# Side-chain changes at a nanobody interface with a YbhB/YbcL family protein

The starting design is a nanobody (VHH) of 120 residues, modelled against a surface made mostly of loops on a YbhB/YbcL family Raf kinase inhibitor-like protein from the Terrabacteria group.

Target sequence: MRTRLLAFRWSLTYLALAVVAGSLGCATAGTSPTVPLAAVRIQLTSPAFTTSGTLPTEYTCDGPDRSPPLSWSEPPPGTAAFVLLVEDPDAPGGIFTHWLLYDLPAATRSLPPAVPPDETLQSGARQGRNDFGTVGYRGPCPPPGRPHRYVFRLYALDRPTGLPPGAQRNEILRALEGHILAIGELVGTYGREPVR

Starting nanobody: DVQLVESGGGLVQPGGSLRLSCAASGDISSFVYIGWYRQAPGKQRELVATISGPDFIDYADSVKGRFTISRDNAKNTVYLQMNSLRPEDTAVYYCNAMYKRPGGKGTEYWGQGTLVTVSS

Here is the predicted structure of the unmutated complex.
């Protein structure tokens, strides 16, 4: 919990500072406001589930672990790339990473289902290592018990990360700092009932 | 078909220690997760500890700092080292795992359980 909250707090702080500096036309006087401001939002959706809805088993370990289809609204002007992170904040050991997909081209507005687990996609986008130790997407697989949330977070960036394929979560987060123009979020849930 | 066989349960005094073992018939490095649940009489089965992927470890709050999960991939065995045992740790302890072939449907496996009794 603390690690997820701290990382999320720092990320939101950078977002607010970046958006304020870019969107209001304020002079760059060498100071940054410390007060968080409203982030520019992208609408991130899936035809496969609604926000807070249950992910279909096709996209989970109880099925073939395909990535779900996604689509999003027009990003701000100046968007040069996107990063998509899919994470479980409800794991007791900290944030569990399911998908690290980065440097999607600026023209991208959707992803098909079943994005291949290649380090580099045909679009030129790259994929990092998830916490299962593999490249690409691996679906929700919470131990039997309470459902977990799976947060799909899309970042519009003013430049690509430039990271090589197979990057780790912390490298990607560092590359986002100061470059985020907008964020979209879609939250799915998934749970596996205990055997009684 | 995967088989999970627990061992190491028994009777122990409060403050004592036990080490549980779960021997798997498959390659445990290939499991999505493997770990331990427990069920006290009249209670629901609850998570104790799991290992997901190569080294992502979860513990229930009630056992953090007292229990340690580990595995030996060469022996296809997962261990639960239980220290500073309390009467409320009395339960049947079950090994649990998820196995999944790439592109296939995951299957959950349970062992038969091993009884741990902590009493003065």

Residues are numbered sequentially along each chain, not by an antibody scheme. In CDR2, binder S52, F56 and D58 lie along the target stretch from A91 to F96, and binder P54 meets target F132 and G133. V32 and Y33 of CDR1 rest against target C141. In CDR3, K100 and E108 form salt bridges with target D65 and R192, respectively, while framework residues Y37 and W110 reach target P144 and V195.

All structures and changes in binding described here are computed, not measured. Each round tests a mutation on the baseline, the best design so far.

## 1. E108D

Binder E108, in CDR3, forms a salt bridge with target R192. Shortening it to aspartate likely gives a better binder than the starting design, and E108D enters the baseline. The salt bridge persists, binder Q39 gains a hydrogen bond to the backbone of target R196, and binder M98 loses contact with target C141. The shorter side chain may hold the same charge pair with less flexibility to give up.

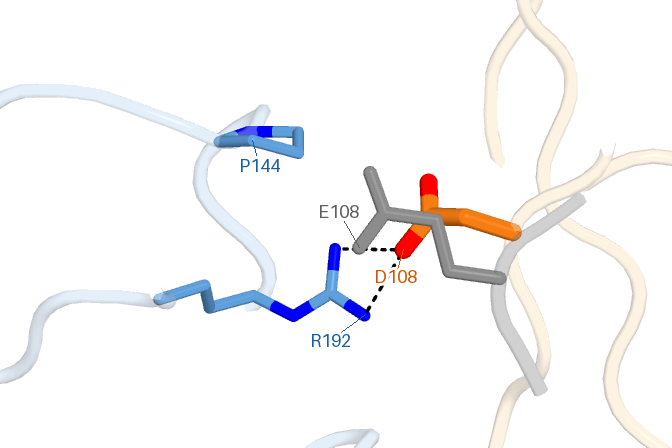
E108D beside target P144 and R192, with the old side chain in gray, the new one in orange and target residues in blue. These views use one predicted model apiece and draw its polar contacts as dashes; the text counts only contacts that most of the models share.

## 2. G103A

Binder G103, in CDR3, only grazes target P64. The G103A variant, modelled with the target, appears to be a much weaker binder and is set aside. It cannot be placed reliably on the target. One possibility is that the loop needs a backbone conformation that glycine adopts more easily than other residues.

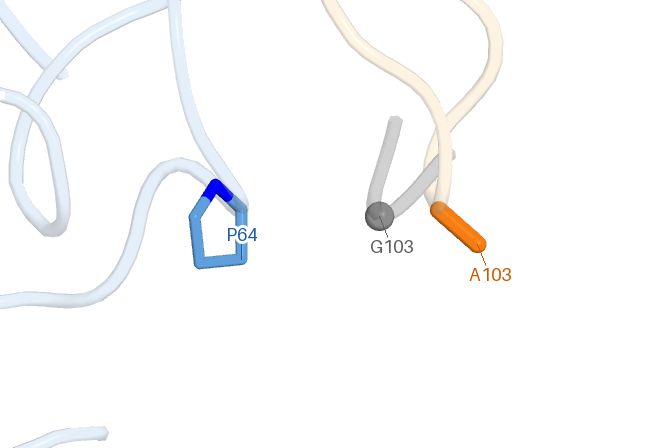
G103A, shown with target P64.

## 3. D108N

D108N replaces the CDR3 carboxylate that pairs with target R192 by a neutral amide. Against the baseline, the mutation is predicted to weaken binding greatly, so D108 stays. No dependable binding geometry emerges. Since asparagine is nearly the same size as aspartate, the lost charge is the probable cause.

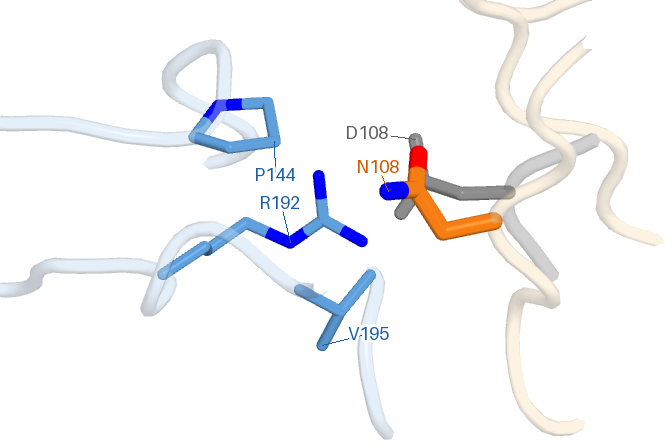
D108N, shown with target P144, R192 and V195.

## 4. G103E

G103E puts a long, acidic side chain on the CDR3 glycine that brushes target P64. The result is likely a poorer binder than the baseline, and glycine is retained. E103 still hardly reaches that proline, so the contacts do not explain the loss. Glutamate costs less than the smaller alanine, which suggests a backbone preference for glycine more than simple crowding.

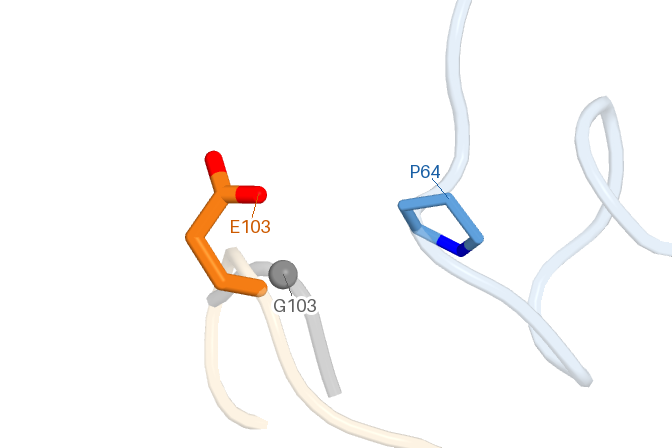
G103E, shown with target P64.

## 5. F56W

Binder F56, in CDR2, lies against target A91, G93, G94, I95, F96 and D131. Modelled in the complex, the F56W variant seems no different as a binder, and the baseline stands. The indole keeps these neighbours except A91, and binder M98 regains target C141. The gain and loss may roughly cancel.

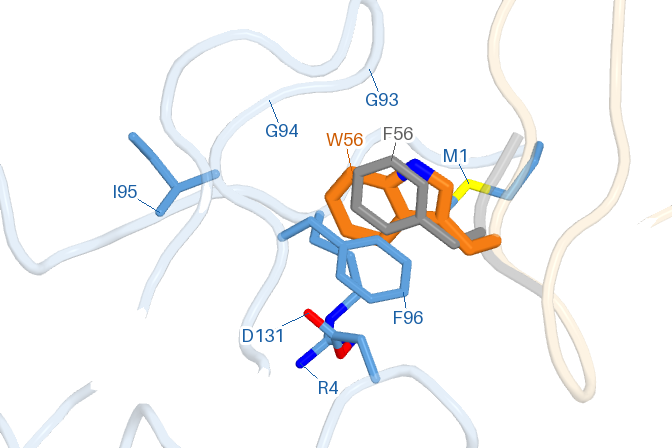
F56W among target M1, R4, G93, G94, I95, F96 and D131.

## 6. K105S

Binder K105, in CDR3, rests against target D62. K105S is predicted to leave binding essentially unchanged and is not carried forward. Serine forms a hydrogen bond to the backbone of target D62, while binder Q39 loses its bond to target R196. A positive charge seems dispensable here, despite the acidic neighbour.

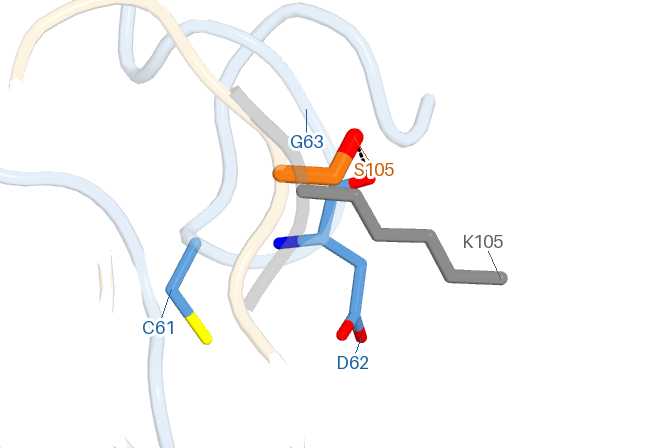
K105S beside target C61, D62 and G63.

## 7. K105R

K105R keeps the charge of the lysine lying against target D62 but spreads it over a guanidinium group. The variant is likely on par with the baseline, which keeps lysine. Arginine touches the same aspartate without forming a salt bridge, which may be why it adds nothing. Binder Q39 and R45 lose their contacts with target R196 and V195, respectively, at no apparent net cost.

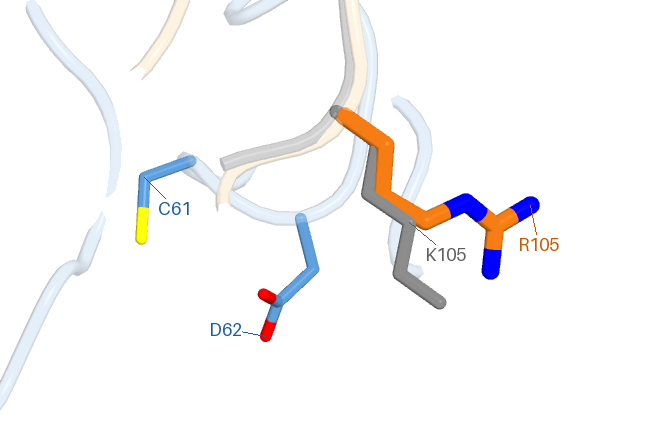
K105R beside target C61 and D62.

## 8. F56I

F56I substitutes a branched aliphatic side chain for the CDR2 ring that covers target A91, G93 to F96, and D131. The modelled variant appears to bind far more weakly and is discarded. Its position on the target is uncertain. Given that tryptophan is tolerated, this glycine-rich stretch probably needs a broad, flat partner, and hydrophobicity alone is not enough.

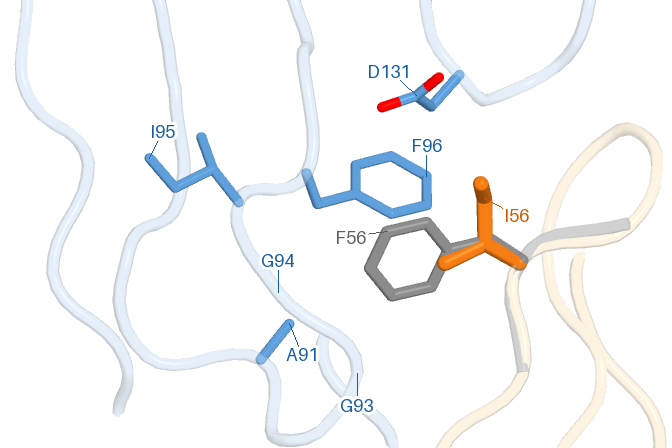
The F56I variant laid onto the earlier design's pose, with target A91, G93, G94, I95, F96 and D131.

## 9. D58E

Binder D58, in CDR2, touches target P92 and forms a hydrogen bond to the backbone of target G93. Relative to the baseline, D58E is predicted to give a poorer binder, so aspartate remains. The modelled complex is too uncertain for new contacts to be read. An extra methylene may carry the carboxylate past its backbone partner.

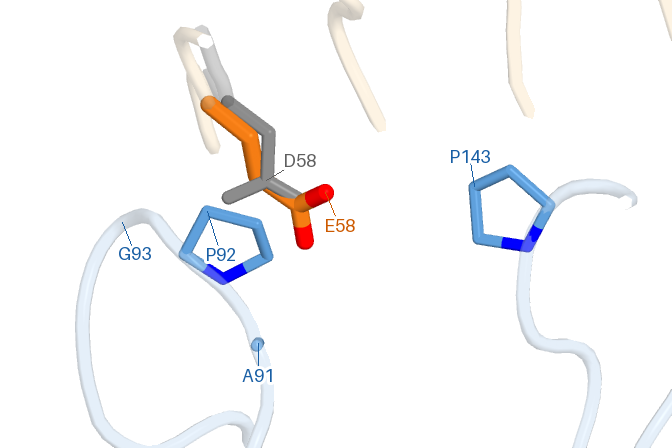
D58E, shown with target A91, P92, G93 and P143.

## 10. S52I

Binder S52 is a small, polar CDR2 residue in contact with target F96. S52I likely makes a better binder and joins E108D in the baseline. Isoleucine keeps target F96 and also reaches target F132 and P143, although binder Q39 loses its hydrogen bond to target R196. The branched hydrocarbon plausibly fills a nonpolar space that serine leaves open.

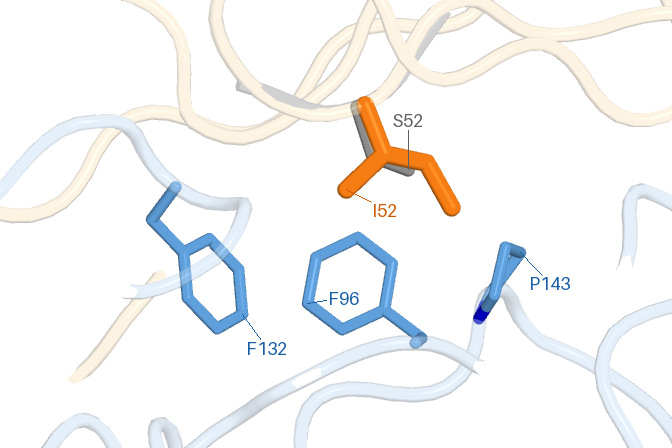
S52I among target F96, F132 and P143.

## 11. I52F

I52F enlarges the CDR2 side chain now sitting among target F96, F132 and P143. In complex with the target, the modelled variant seems a weaker binder, and isoleucine is kept. Phenylalanine retains target F96 and P143 but loses F132, suggesting that a rigid ring fits this space less well than a branched chain.

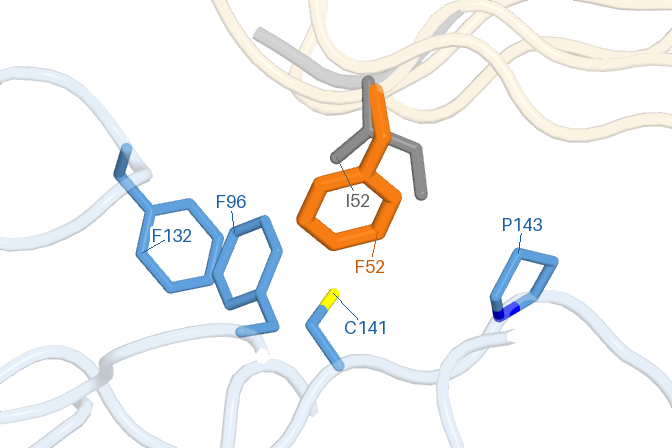
I52F, with the old binder laid onto the new pose, beside target F96, F132, C141 and P143.

## 12. K105R

With I52 in the baseline, binder K105 still lies against target D62. K105R is predicted to make no appreciable difference to binding and is not adopted. Arginine keeps the same contact, consistent with a CDR3 position that is indifferent among the side chains tried.

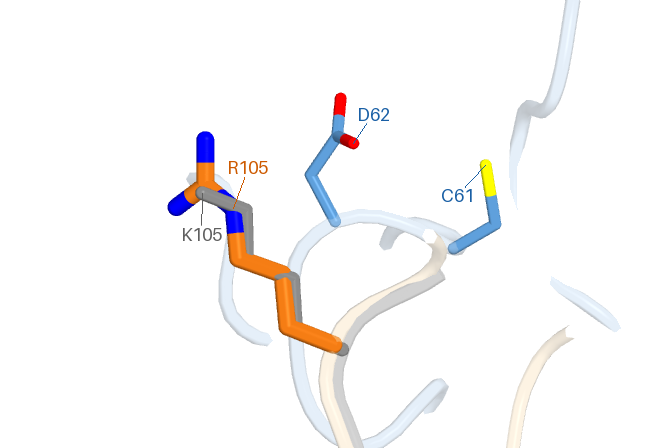
K105R in the I52 background, beside target C61 and D62.

## 13. P54K

Binder P54, in CDR2, sits against target F132 and G133. P54K likely yields a poorer binder than the baseline, so proline stays. Lysine gives up those contacts and only skims target D131. The compact proline ring may both fit this surface and restrain the CDR2 turn, which a flexible lysine would do poorly.

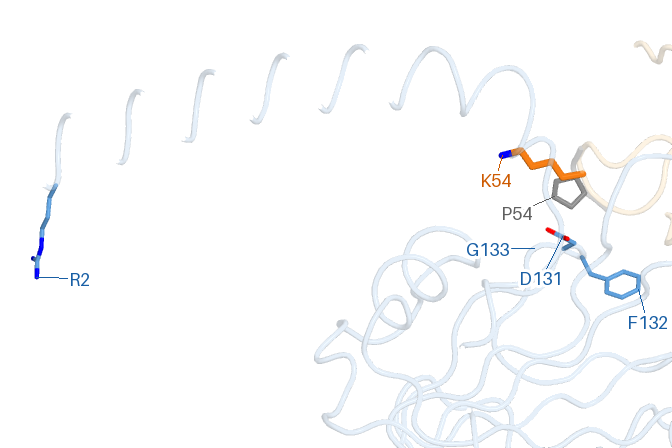
P54K, shown with target R2, D131, F132 and G133.

## 14. F56W

In the baseline carrying I52, binder F56 contacts target A91 and G93 to F96, but no longer D131. Modelled in this setting, the F56W variant appears to be a much stronger binder, and it becomes the baseline.

Tryptophan gives up target A91 and reaches target D131. Binder L47 and M98 gain contacts with target P143 and C141, respectively, and binder K64 forms a hydrogen bond to the backbone of target P92. Meanwhile, binder Y33 and I52 lose target P143, and binder Y37 loses its hydrogen bond to target P144.

Only S52I separates this background from that of round 5, where the same mutation is neutral, so the predicted benefit depends on I52. The isoleucine and the larger ring may together seat the nanobody somewhat differently.

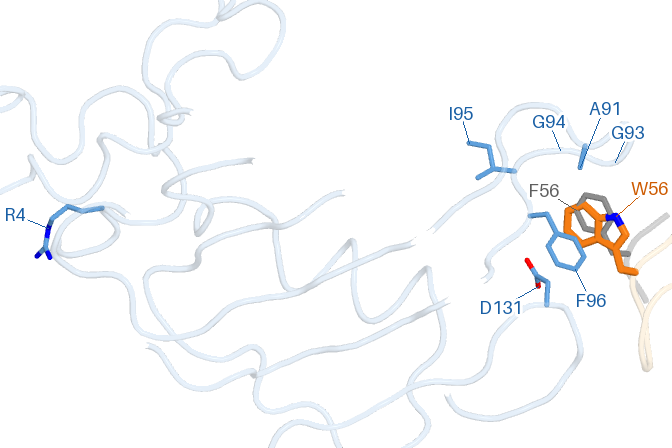
F56W in the I52 background, among target R4, A91, G93, G94, I95, F96 and D131.

## 15. I52F

Alongside W56, binder I52 touches target F96 and F132. Against this baseline, I52F is predicted to give a far poorer binder and is dropped. The ring trades target F132 for P143. Binder Y33 gains target P143 and P144, and binder Y37 recovers its hydrogen bond to P144, but binder L47 and M98 lose target P143 and C141. The added bulk may partly undo the seating that accompanies W56.

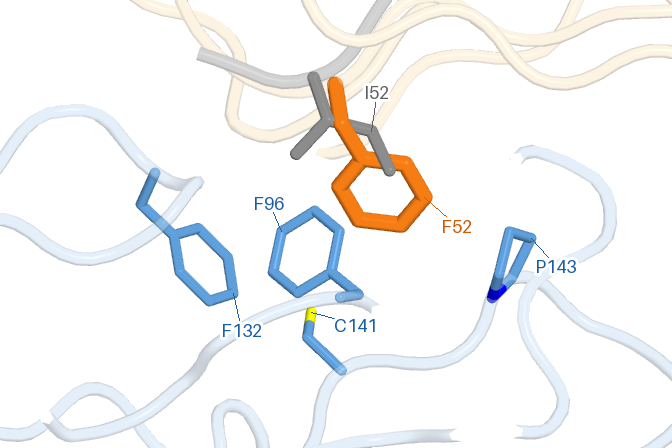
I52F in the W56 background, beside target F96, F132, C141 and P143.

## 16. G53S

Binder G53, in CDR2, makes only glancing contact with target F132. G53S likely produces a much poorer binder, and glycine is retained. Serine rests on target F132 and forms a hydrogen bond to the backbone of target D131, while binder L47 and P54 lose target P143 and G133, respectively. A side chain here may distort the turn at a cost that the new bond cannot repay.

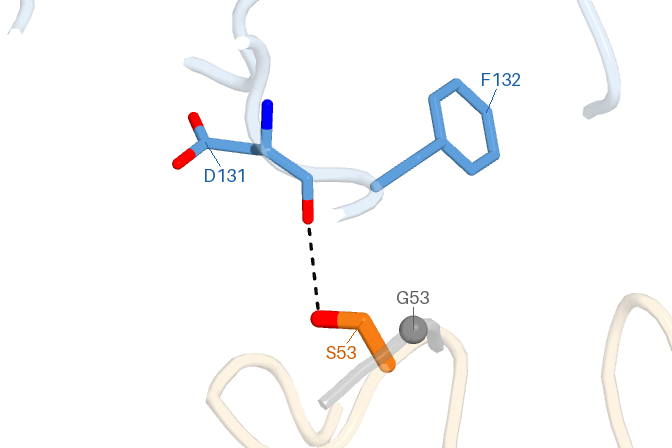
G53S beside target D131 and F132.

## 17. M98F

Binder M98, in CDR3, lies against target C61 and C141. The M98F variant seems to bind about as well as the baseline when modelled, and methionine stays. Phenylalanine touches the same cysteines, so either nonpolar side chain appears able to cover this patch.

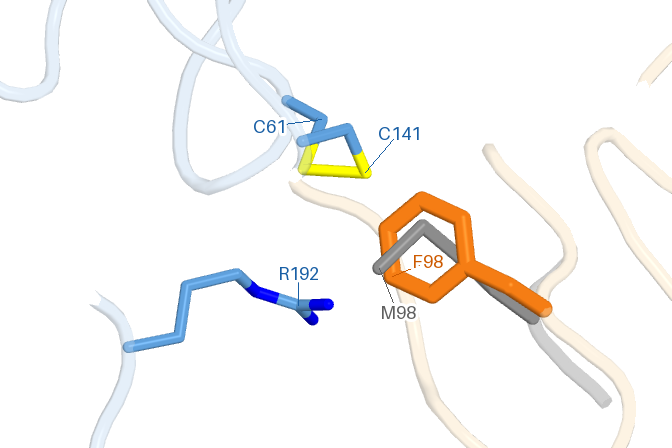
M98F beside target C61, C141 and R192.

## 18. P54F

In the current baseline, binder P54 rests on target G133. P54F is predicted to weaken binding greatly and is not kept. F54 retains that contact and gains a main-chain hydrogen bond with target F132, and binder K100 reaches target C61, but binder L47 and M98 lose target P143 and C141. As lysine also fares poorly here, the shape that proline gives CDR2 probably matters more than added surface.

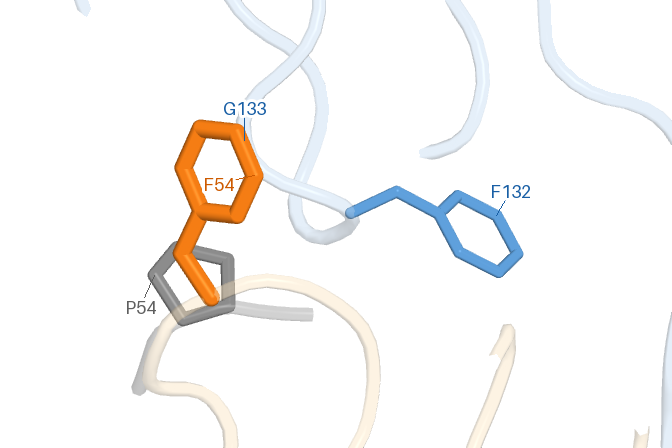
P54F beside target F132 and G133.

## The resulting design and what the target favors

The best design is the one from round 14, S52I+F56W+E108D. It is predicted to bind far better than the starting nanobody, and its interface is modelled with confidence.

Final nanobody: DVQLVESGGGLVQPGGSLRLSCAASGDISSFVYIGWYRQAPGKQRELVATIIGPDWIDYADSVKGRFTISRDNAKNTVYLQMNSLRPEDTAVYYCNAMYKRPGGKGTDYWGQGTLVTVSS

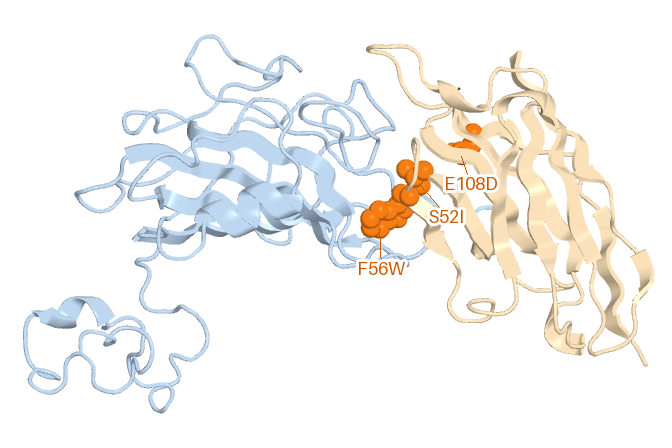
The whole final complex, with the target in pale blue, the binder in pale orange and the side chains of S52I+F56W+E108D as orange spheres.

The predictions favor a binder whose CDR2 fits closely around target F96 and F132. Binder position 52 does best with a branched, nonpolar isoleucine. Position 56 needs an aromatic ring over target G93 to F96, with tryptophan preferred once I52 is present. Short acidic side chains are favored at binder 58, against the backbone of target G93, and at binder 108, against target R192. The salt bridge from binder K100 to target D65 and the hydrogen bond from binder Y33 to target R192 appear in both the starting and final designs, although no round tests them.

Binder position 98 accepts methionine or phenylalanine, and position 105 accepts lysine, arginine or serine. The predictions argue against phenylalanine at 52, isoleucine at 56, a longer acid at 58 and loss of the charge at 108. They also favor keeping binder G53, P54 and G103, which probably shape the loops: every replacement tried at these positions lowers predicted binding, even when it adds a hydrogen bond.